# Sequence changes in a nanobody designed against an ABM domain-containing protein

The target is an ABM domain-containing protein from Lactobacillales.

Target sequence: MIIVNAKFYIKEDKKSQFLKEIEGLISASKKDEGCLEYSLYESTDNQLEFVMIENWESQEAIEKHNTNPLLLAFAKNLSTYSSKKPVLQIAETK

Starting nanobody, numbered sequentially along the chain: QVQLVETGGGLVQPGGSLRLSCTASGFSYGSRYMYWVRQAPGKGLEWLSGIDGVTGKTSYARSVKGRFTISRDNAKNTLYLQMNSLQPDDTAVYFCVKRDTYPLLGEVREYWGQGTQVTVSS

Co-folded model of the target and the binder:
Amino acid sequence: MIIVNAKFYIKEDKKSQFLKEIEGLISASKKDEGCLEYSLYESTDNQLEFVMIENWESQEAIEKHNTNPLLLAFAKNLSTYSSKKPVLQIAETK
Amino acid sequence: QVQLVETGGGLVQPGGSLRLSCTASGFSYGSRYMYWVRQAPGKGLEWLSGIDGVTGKTSYARSVKGRFTISRDNAKNTLYLQMNSLQPDDTAVYFCVKRDTYPLLGEVREYWGQGTQVTVSS
């Protein structure tokens, strides 16, 4: 199993738009083949910081997900919502 | 850290065949493209063949089309190059390359193996 944590840092005046747009991505990603978890969490310490926790069955599932049109569209617009670049962390379970 | 290890090189007679393997290990962020390149003695790098990990589409340089076949075993995380009808001009170090794309980061990273020697000689 592969774990992906994607951290987002959002501008205050863009938070509502970010949350609305990522909702569609979450729904589509949960239906992608090999997706075991795809959930967004807000930091209790900073309500403009979020993490997407993703679990994938395989490397192939992640490769297919990286071609998902909703992910690509979200990625193109992400810089307009962001106060700084996202951080991506990936690990494999034993 | 993505690591690529090529195996299957060696000495072969003209007209012979070899199968190269490239096994990837470590964490990968979603490689879509893998390909083979070679470097003949005193020459630059030559791209040979590539495979799209999502669609499975393959492509070949004109110099190897019809003689070389690229394939991938996703379960073994292994890329193959079947080389037939080898000639002395195919003598080179052969490298496996993995190209990772990260849509959310807008980044592309390439990882290279250390290479495997193929020598075609009588």

All structures and binding changes described here are computed predictions rather than measurements.

## 1. R32S

With R32S, predicted binding improves over the starting design. The arginine version has no reliable placement on the target, whereas the mutant settles with this CDR1 serine just grazing target E63. Removing a long, charged side chain may let the loop approach, although there are no earlier contacts to compare. The swap is kept.

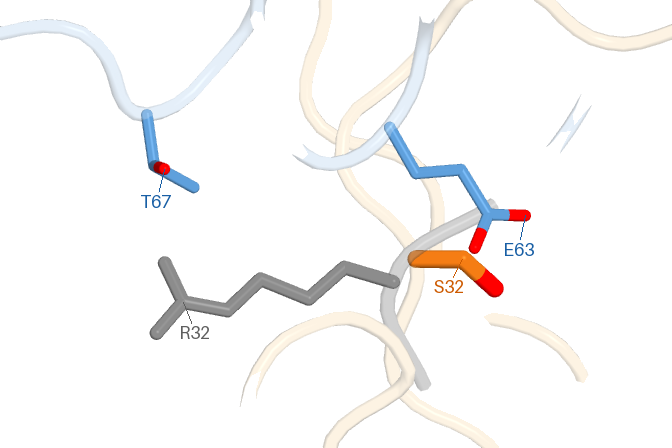
R32S beside target E63 and T67, with the old side chain in gray, the new one in orange and target residues in blue. Only one of the repeated predictions is pictured each time, with dashes for its possible hydrogen bonds; a bond that most other predictions lack is treated as absent in the text.

## 2. L104Y+L105V

For L104Y+L105V, the computed verdict is strongly unfavorable. In CDR3, L104 rests against target F8, L71, F74 and A75, and L105 against target P86 and L88; the mutant cannot be placed with confidence. Tyrosine may be too large or polar for the first hydrophobic patch, or valine too short for the second. Both leucines stay.

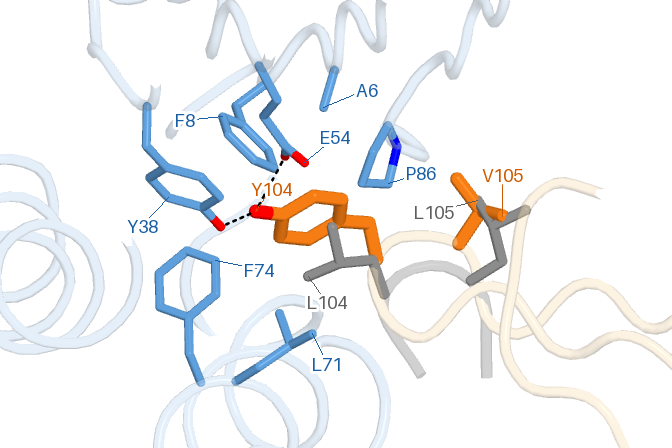
L104Y+L105V among target residues including F8, L71, F74 and P86.

## 3. Y29A

The Y29A mutant is predicted to perform far worse than the best design so far. Y29 in CDR1 lies against target I62, L88 and I90, and its backbone hydrogen-bonds to target N66. With alanine, no dependable binding arrangement emerges, suggesting that the loop in this sequence relies on the ring's nonpolar contacts. The swap is dropped.

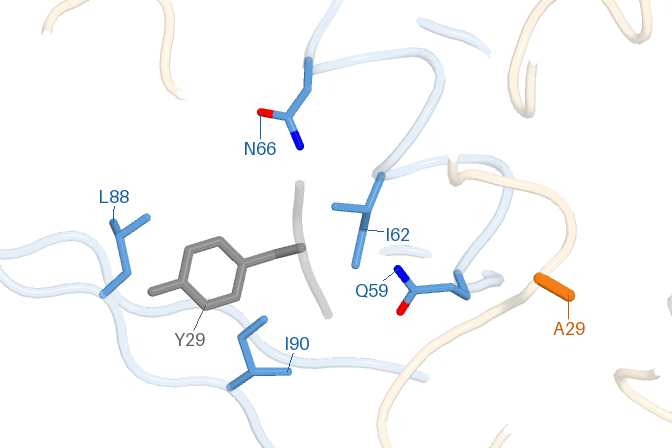
Y29A laid onto the earlier design's pose, near target I62, N66, L88 and I90.

## 4. F27S

The modelled affinity of F27S is lower than that of the best design so far. The CDR1 phenylalanine leans on target I90 and E92, and its replacement leaves the nanobody's position uncertain. A small, polar serine probably cannot cover this strand surface as a ring does, so it is not adopted.

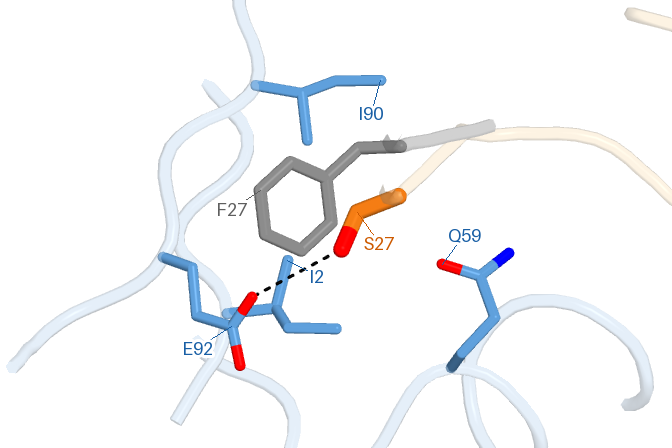
F27S with target I2, Q59, I90 and E92.

## 5. Y33E

With Y33E, predicted binding deteriorates. Y33 in CDR1 has no consistent contact with the target, yet the mutant lacks a reliable placement, so direct contacts do not explain the result. The tyrosine, which may help support the nanobody's own loops, is retained.

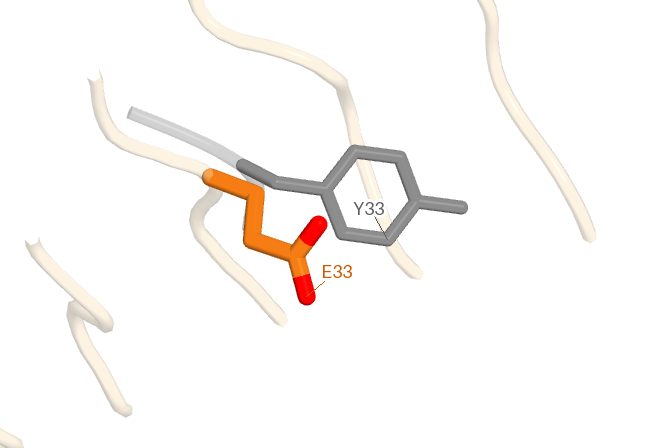
Y33E, with no target residue close enough to be drawn.

## 6. L105R+E107D

The predicted verdict on L105R+E107D is strongly unfavorable. Beforehand, CDR3 holds L105 against target P86 and L88 while E107 forms a salt bridge with target K85; afterwards, the complex is poorly defined. Arginine brings charge to a nonpolar patch, and aspartate has less reach than glutamate. Either could be responsible, and neither is kept.

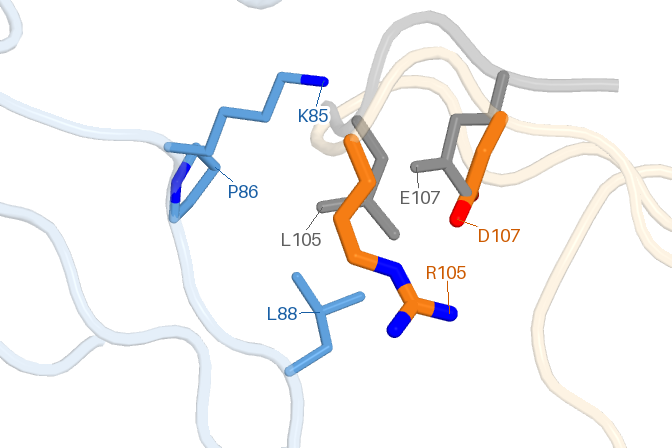
L105R+E107D with target K85, P86 and L88.

## 7. F27Y+Y29A

F27Y+Y29A is expected to perform better than the best design so far. Binder Y27 preserves the ring's contacts with target I90 and E92, reaches I2 and adds a hydrogen bond to E92. Binder A29 gives up the old side-chain contacts but keeps the backbone bond to target N66, while binder S31 comes to rest on target E63.

This sequence differs from mutant 3 only by the hydroxyl at position 27, so F27Y is what makes the alanine acceptable. Plausibly, a firmer anchor there frees the loop from needing a ring at 29. Both swaps are carried forward.

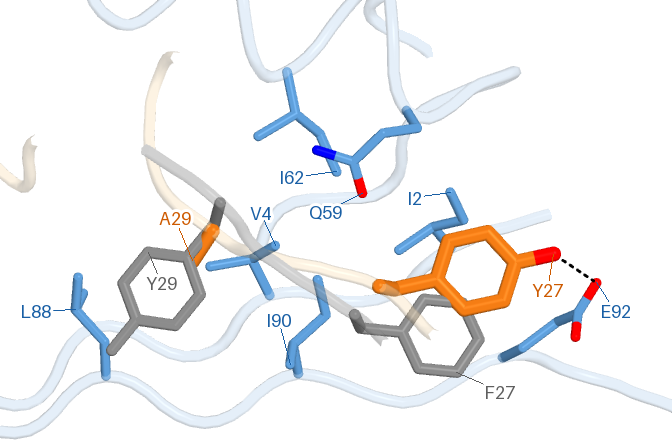
F27Y+Y29A among target residues including I2, I62, L88, I90 and E92.

## 8. S31G

The computed affinity of S31G is about the same as that of the best design so far. The CDR1 serine's contact with target E63 dwindles to a faint touch on E63 and N66, and framework N74 loses its hydrogen bond to target E60. In apparent compensation, binder G30 gains a backbone hydrogen bond to target N66, and binder K98 a salt bridge with target E63. Serine stays.

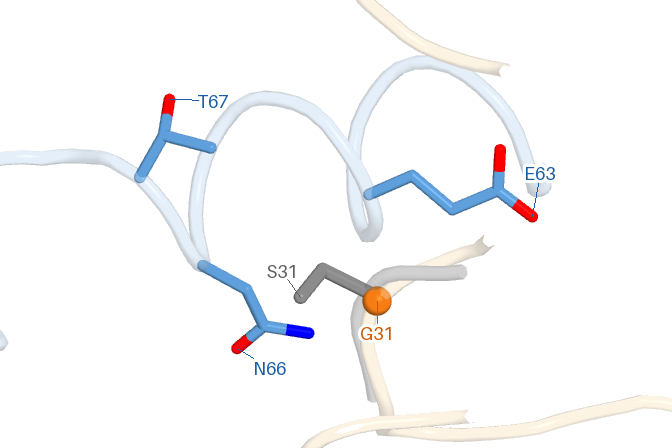
S31G with target E63, N66 and T67.

## 9. Y27F+S28T+V54P

With Y27F+S28T+V54P, modelled binding deteriorates sharply. In the parent, Y27 hydrogen-bonds to target E92, the S28 backbone bonds to target Q59, and V54 in CDR2 meets target E63, K64 and T67. The mutant finds no convincing position. It recreates the F27 and A29 pairing of mutant 3, which may be explanation enough, although threonine or a rigid proline could also disturb the loops. All three swaps are discarded.

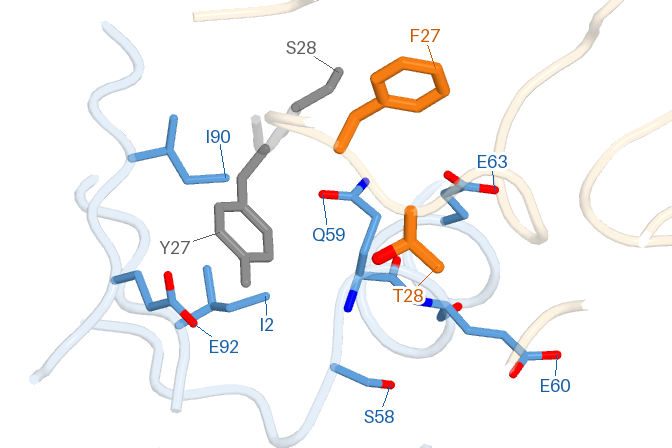
Y27F+S28T laid onto the earlier design's pose, near target I2, Q59, I90 and E92.

## 10. G53I

For G53I, the predicted verdict is neutral. The CDR2 glycine only brushes target E63, whereas isoleucine sits against it. There is evidently room for a larger side chain, but a nonpolar contact with a charged residue may offer little by itself. The best design so far is unchanged.

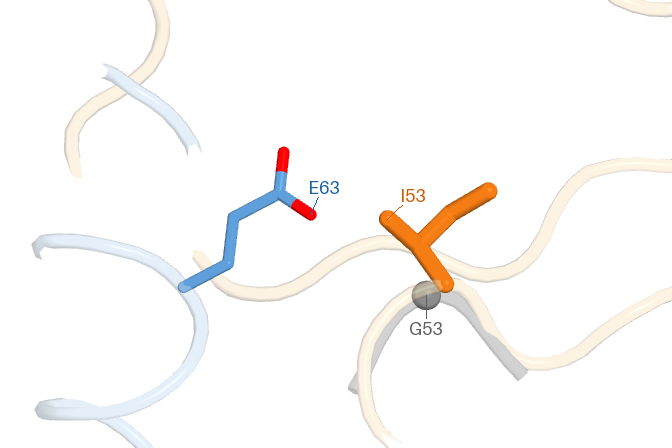
G53I beside target E63.

## 11. A29Y+S31G

A29Y+S31G is predicted to perform worse than the best design so far. The restored tyrosine contacts target V4, I62, L88 and I90 and retains the backbone bond to N66, while glycine at 31 loosens the contact with target E63. Since S31G alone is neutral, suspicion falls on the tyrosine. Despite its added contacts, a second large ring may strain a loop already anchored by Y27. Neither swap is kept.

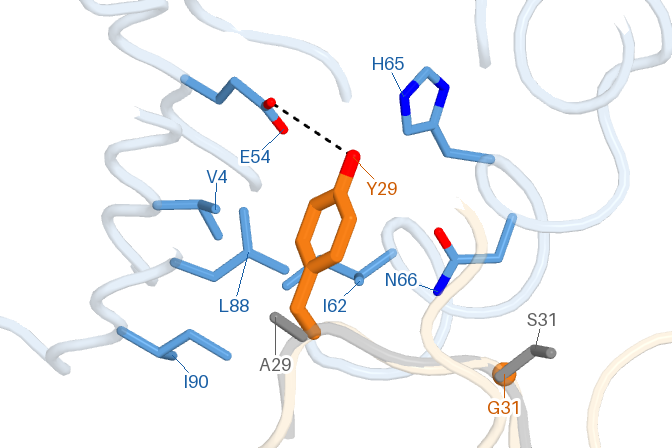
A29Y+S31G among target residues including V4, I62, N66, L88 and I90.

## 12. G53I+V54A+G106Q

The modelled affinity of G53I+V54A+G106Q is higher than that of the best design so far. In CDR2, I53 presses on target E63, and A54 keeps contact with target E63 and K64 while releasing T67. In CDR3, Q106 skims target A75 and K76, where glycine has no lasting contact. Binder S32 gains a backbone hydrogen bond to target E63 as binder S31 eases away from it.

G53I alone is neutral, so the gain presumably needs at least one of the other swaps. A smaller residue at 54 might, for example, let the loops sit more comfortably on the target helix. All three are carried forward.

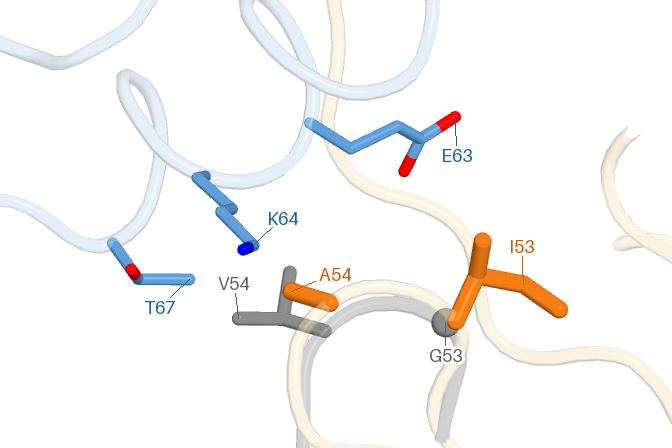
G53I+V54A with target E63, K64 and T67.

## 13. A29Y+I53G

With A29Y+I53G, computed binding deteriorates greatly. Binder Y29 gains contacts with target L88 and I90, and binder L104 also reaches L88. However, G53 scarcely meets target E63, binder S32 loses its backbone bond to that residue, and binder E107 no longer lies against target K85. The ring may shift the nanobody just as support from CDR2 is removed, but the two effects cannot be separated. Both swaps are rejected.

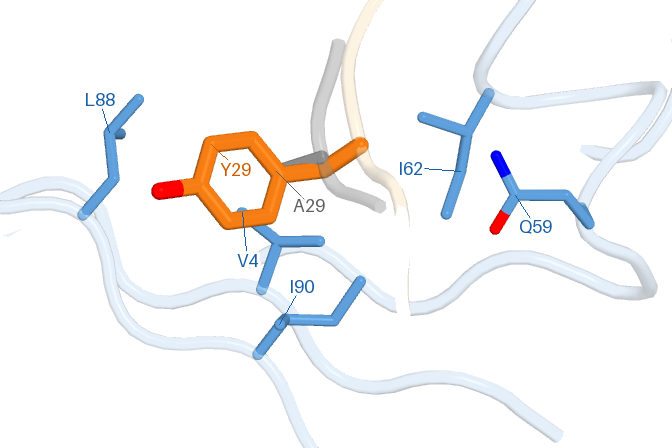
A29Y with target V4, Q59, I62, L88 and I90.

## 14. A29P+S31G+E107K

The computed verdict on A29P+S31G+E107K is unfavorable. Proline adds contacts with target V4, L88 and I90, and position 31 stays in only light contact. At target E63, a salt bridge from binder K98 appears and the backbone bond from binder S32 disappears. E107K removes the salt bridge with target K85 and brings a like charge near it, a plausible but unisolated cause. None of the swaps is retained.

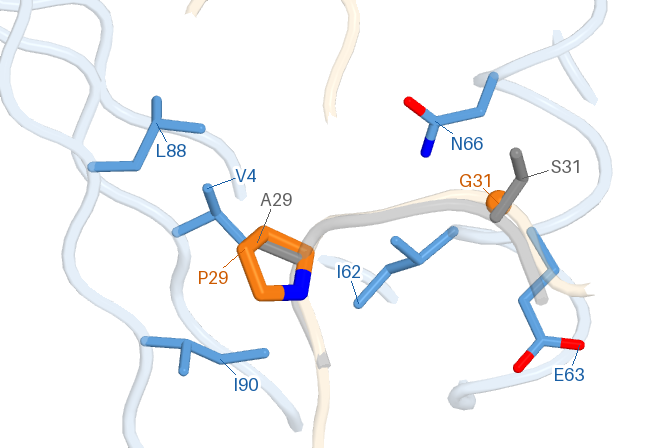
A29P+S31G among target residues including V4, E63, N66, L88 and I90.

## 15. Y27V+L105I

Y27V+L105I is expected to perform worse than the best design so far. Valine still touches target I2, I90 and E92 but cannot make tyrosine's hydrogen bond. Isoleucine keeps target P86 and L88 and adds V87, and binder G30 gains a backbone bond to target N66. The missing hydroxyl is a reasonable suspect given mutant 7, although altered branching at 105 may also matter. Y27 and L105 stay.

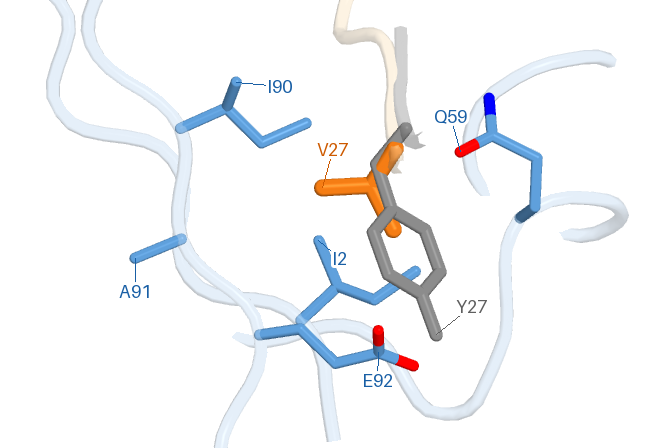
Y27V with target I2, Q59, I90, A91 and E92.

## 16. A29M+G30T+L105K

The predicted affinity of A29M+G30T+L105K is far lower than that of the best design so far, and no trustworthy complex emerges. In the parent, the A29 backbone bonds to target N66, G30 skirts the same helix, and L105 covers target P86 and L88. Added bulk could crowd CDR1, while lysine, like arginine in mutant 6, would put charge on a nonpolar surface. The swaps are set aside.

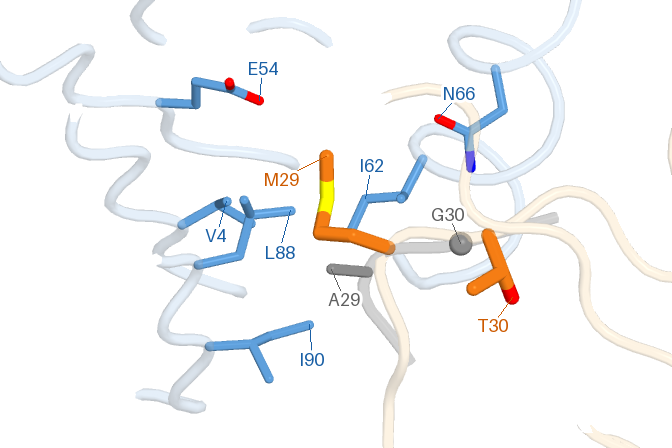
A29M+G30T among target residues including V4, I62, N66, L88 and I90.

## 17. G30S

With G30S, predicted binding improves. Like glycine, this CDR1 serine makes only glancing contact with target Q59, I62, E63 and N66. Binder S31 now rests on target N66, while binder A29 loses its backbone bond there. These contacts do not clearly explain the gain, though serine may steady the loop by limiting its flexibility. The swap is kept.

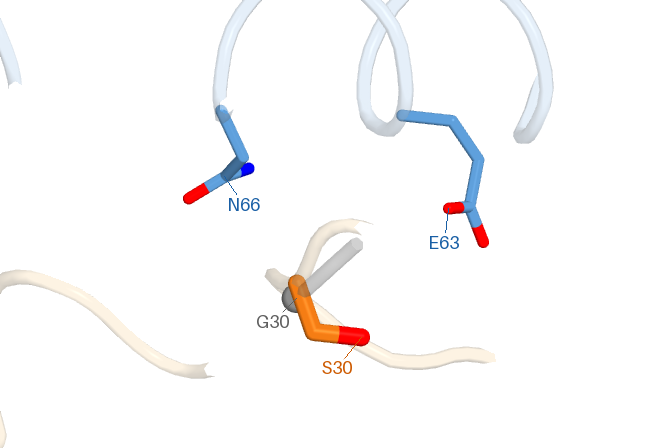
G30S with target E63 and N66.

## The final design

The best design overall is R32S+F27Y+Y29A+G53I+V54A+G106Q+G30S. It is predicted to bind far better than the starting nanobody, with moderate confidence in the modelled interface.

Final sequence: QVQLVETGGGLVQPGGSLRLSCTASGYSASSSYMYWVRQAPGKGLEWLSGIDIATGKTSYARSVKGRFTISRDNAKNTLYLQMNSLQPDDTAVYFCVKRDTYPLLQEVREYWGQGTQVTVSS

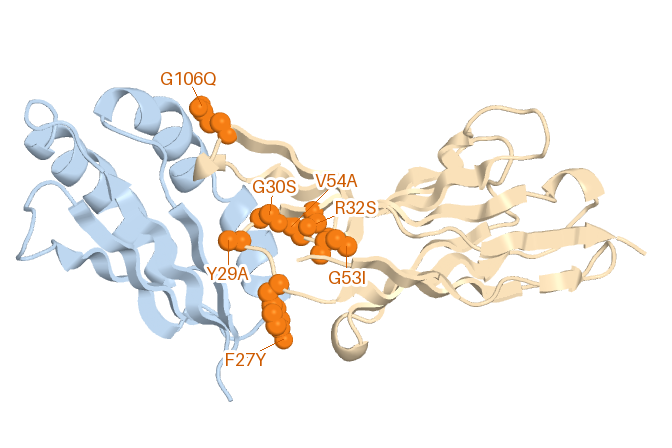
The whole final complex, with the target in pale blue, the binder in pale orange and side chains that differ from the start as orange spheres.

## What the target favors in a binder

In CDR1, the predictions favor tyrosine at 27, covering target I2 and I90 and hydrogen-bonding to E92, followed by small residues. Binder S28 and S32 hydrogen-bond to target Q59 and E63 respectively, while A29 meets target V4 and S31 meets target N66. Alanine at 29 is favored alongside Y27, but not alongside F27.

In CDR2, the favored pairing is isoleucine at 53 against target E63 and alanine at 54 against target K64, with framework N74 bonding to target E60 nearby. CDR3 supplies a hydrophobic face: P103 on target N66 and L72, L104 on target L71, F74 and A75, and L105 on target K85, P86 and L88. Glutamate at 107 adds a salt bridge to target K85.

The predictions argue against losing the ring at 27, pairing Y27 with Y29, or placing glutamate at 33. They also disfavor mutants that replace either leucine at 104 and 105 or put positive charge at 105 or 107, although that evidence comes entirely from combined swaps.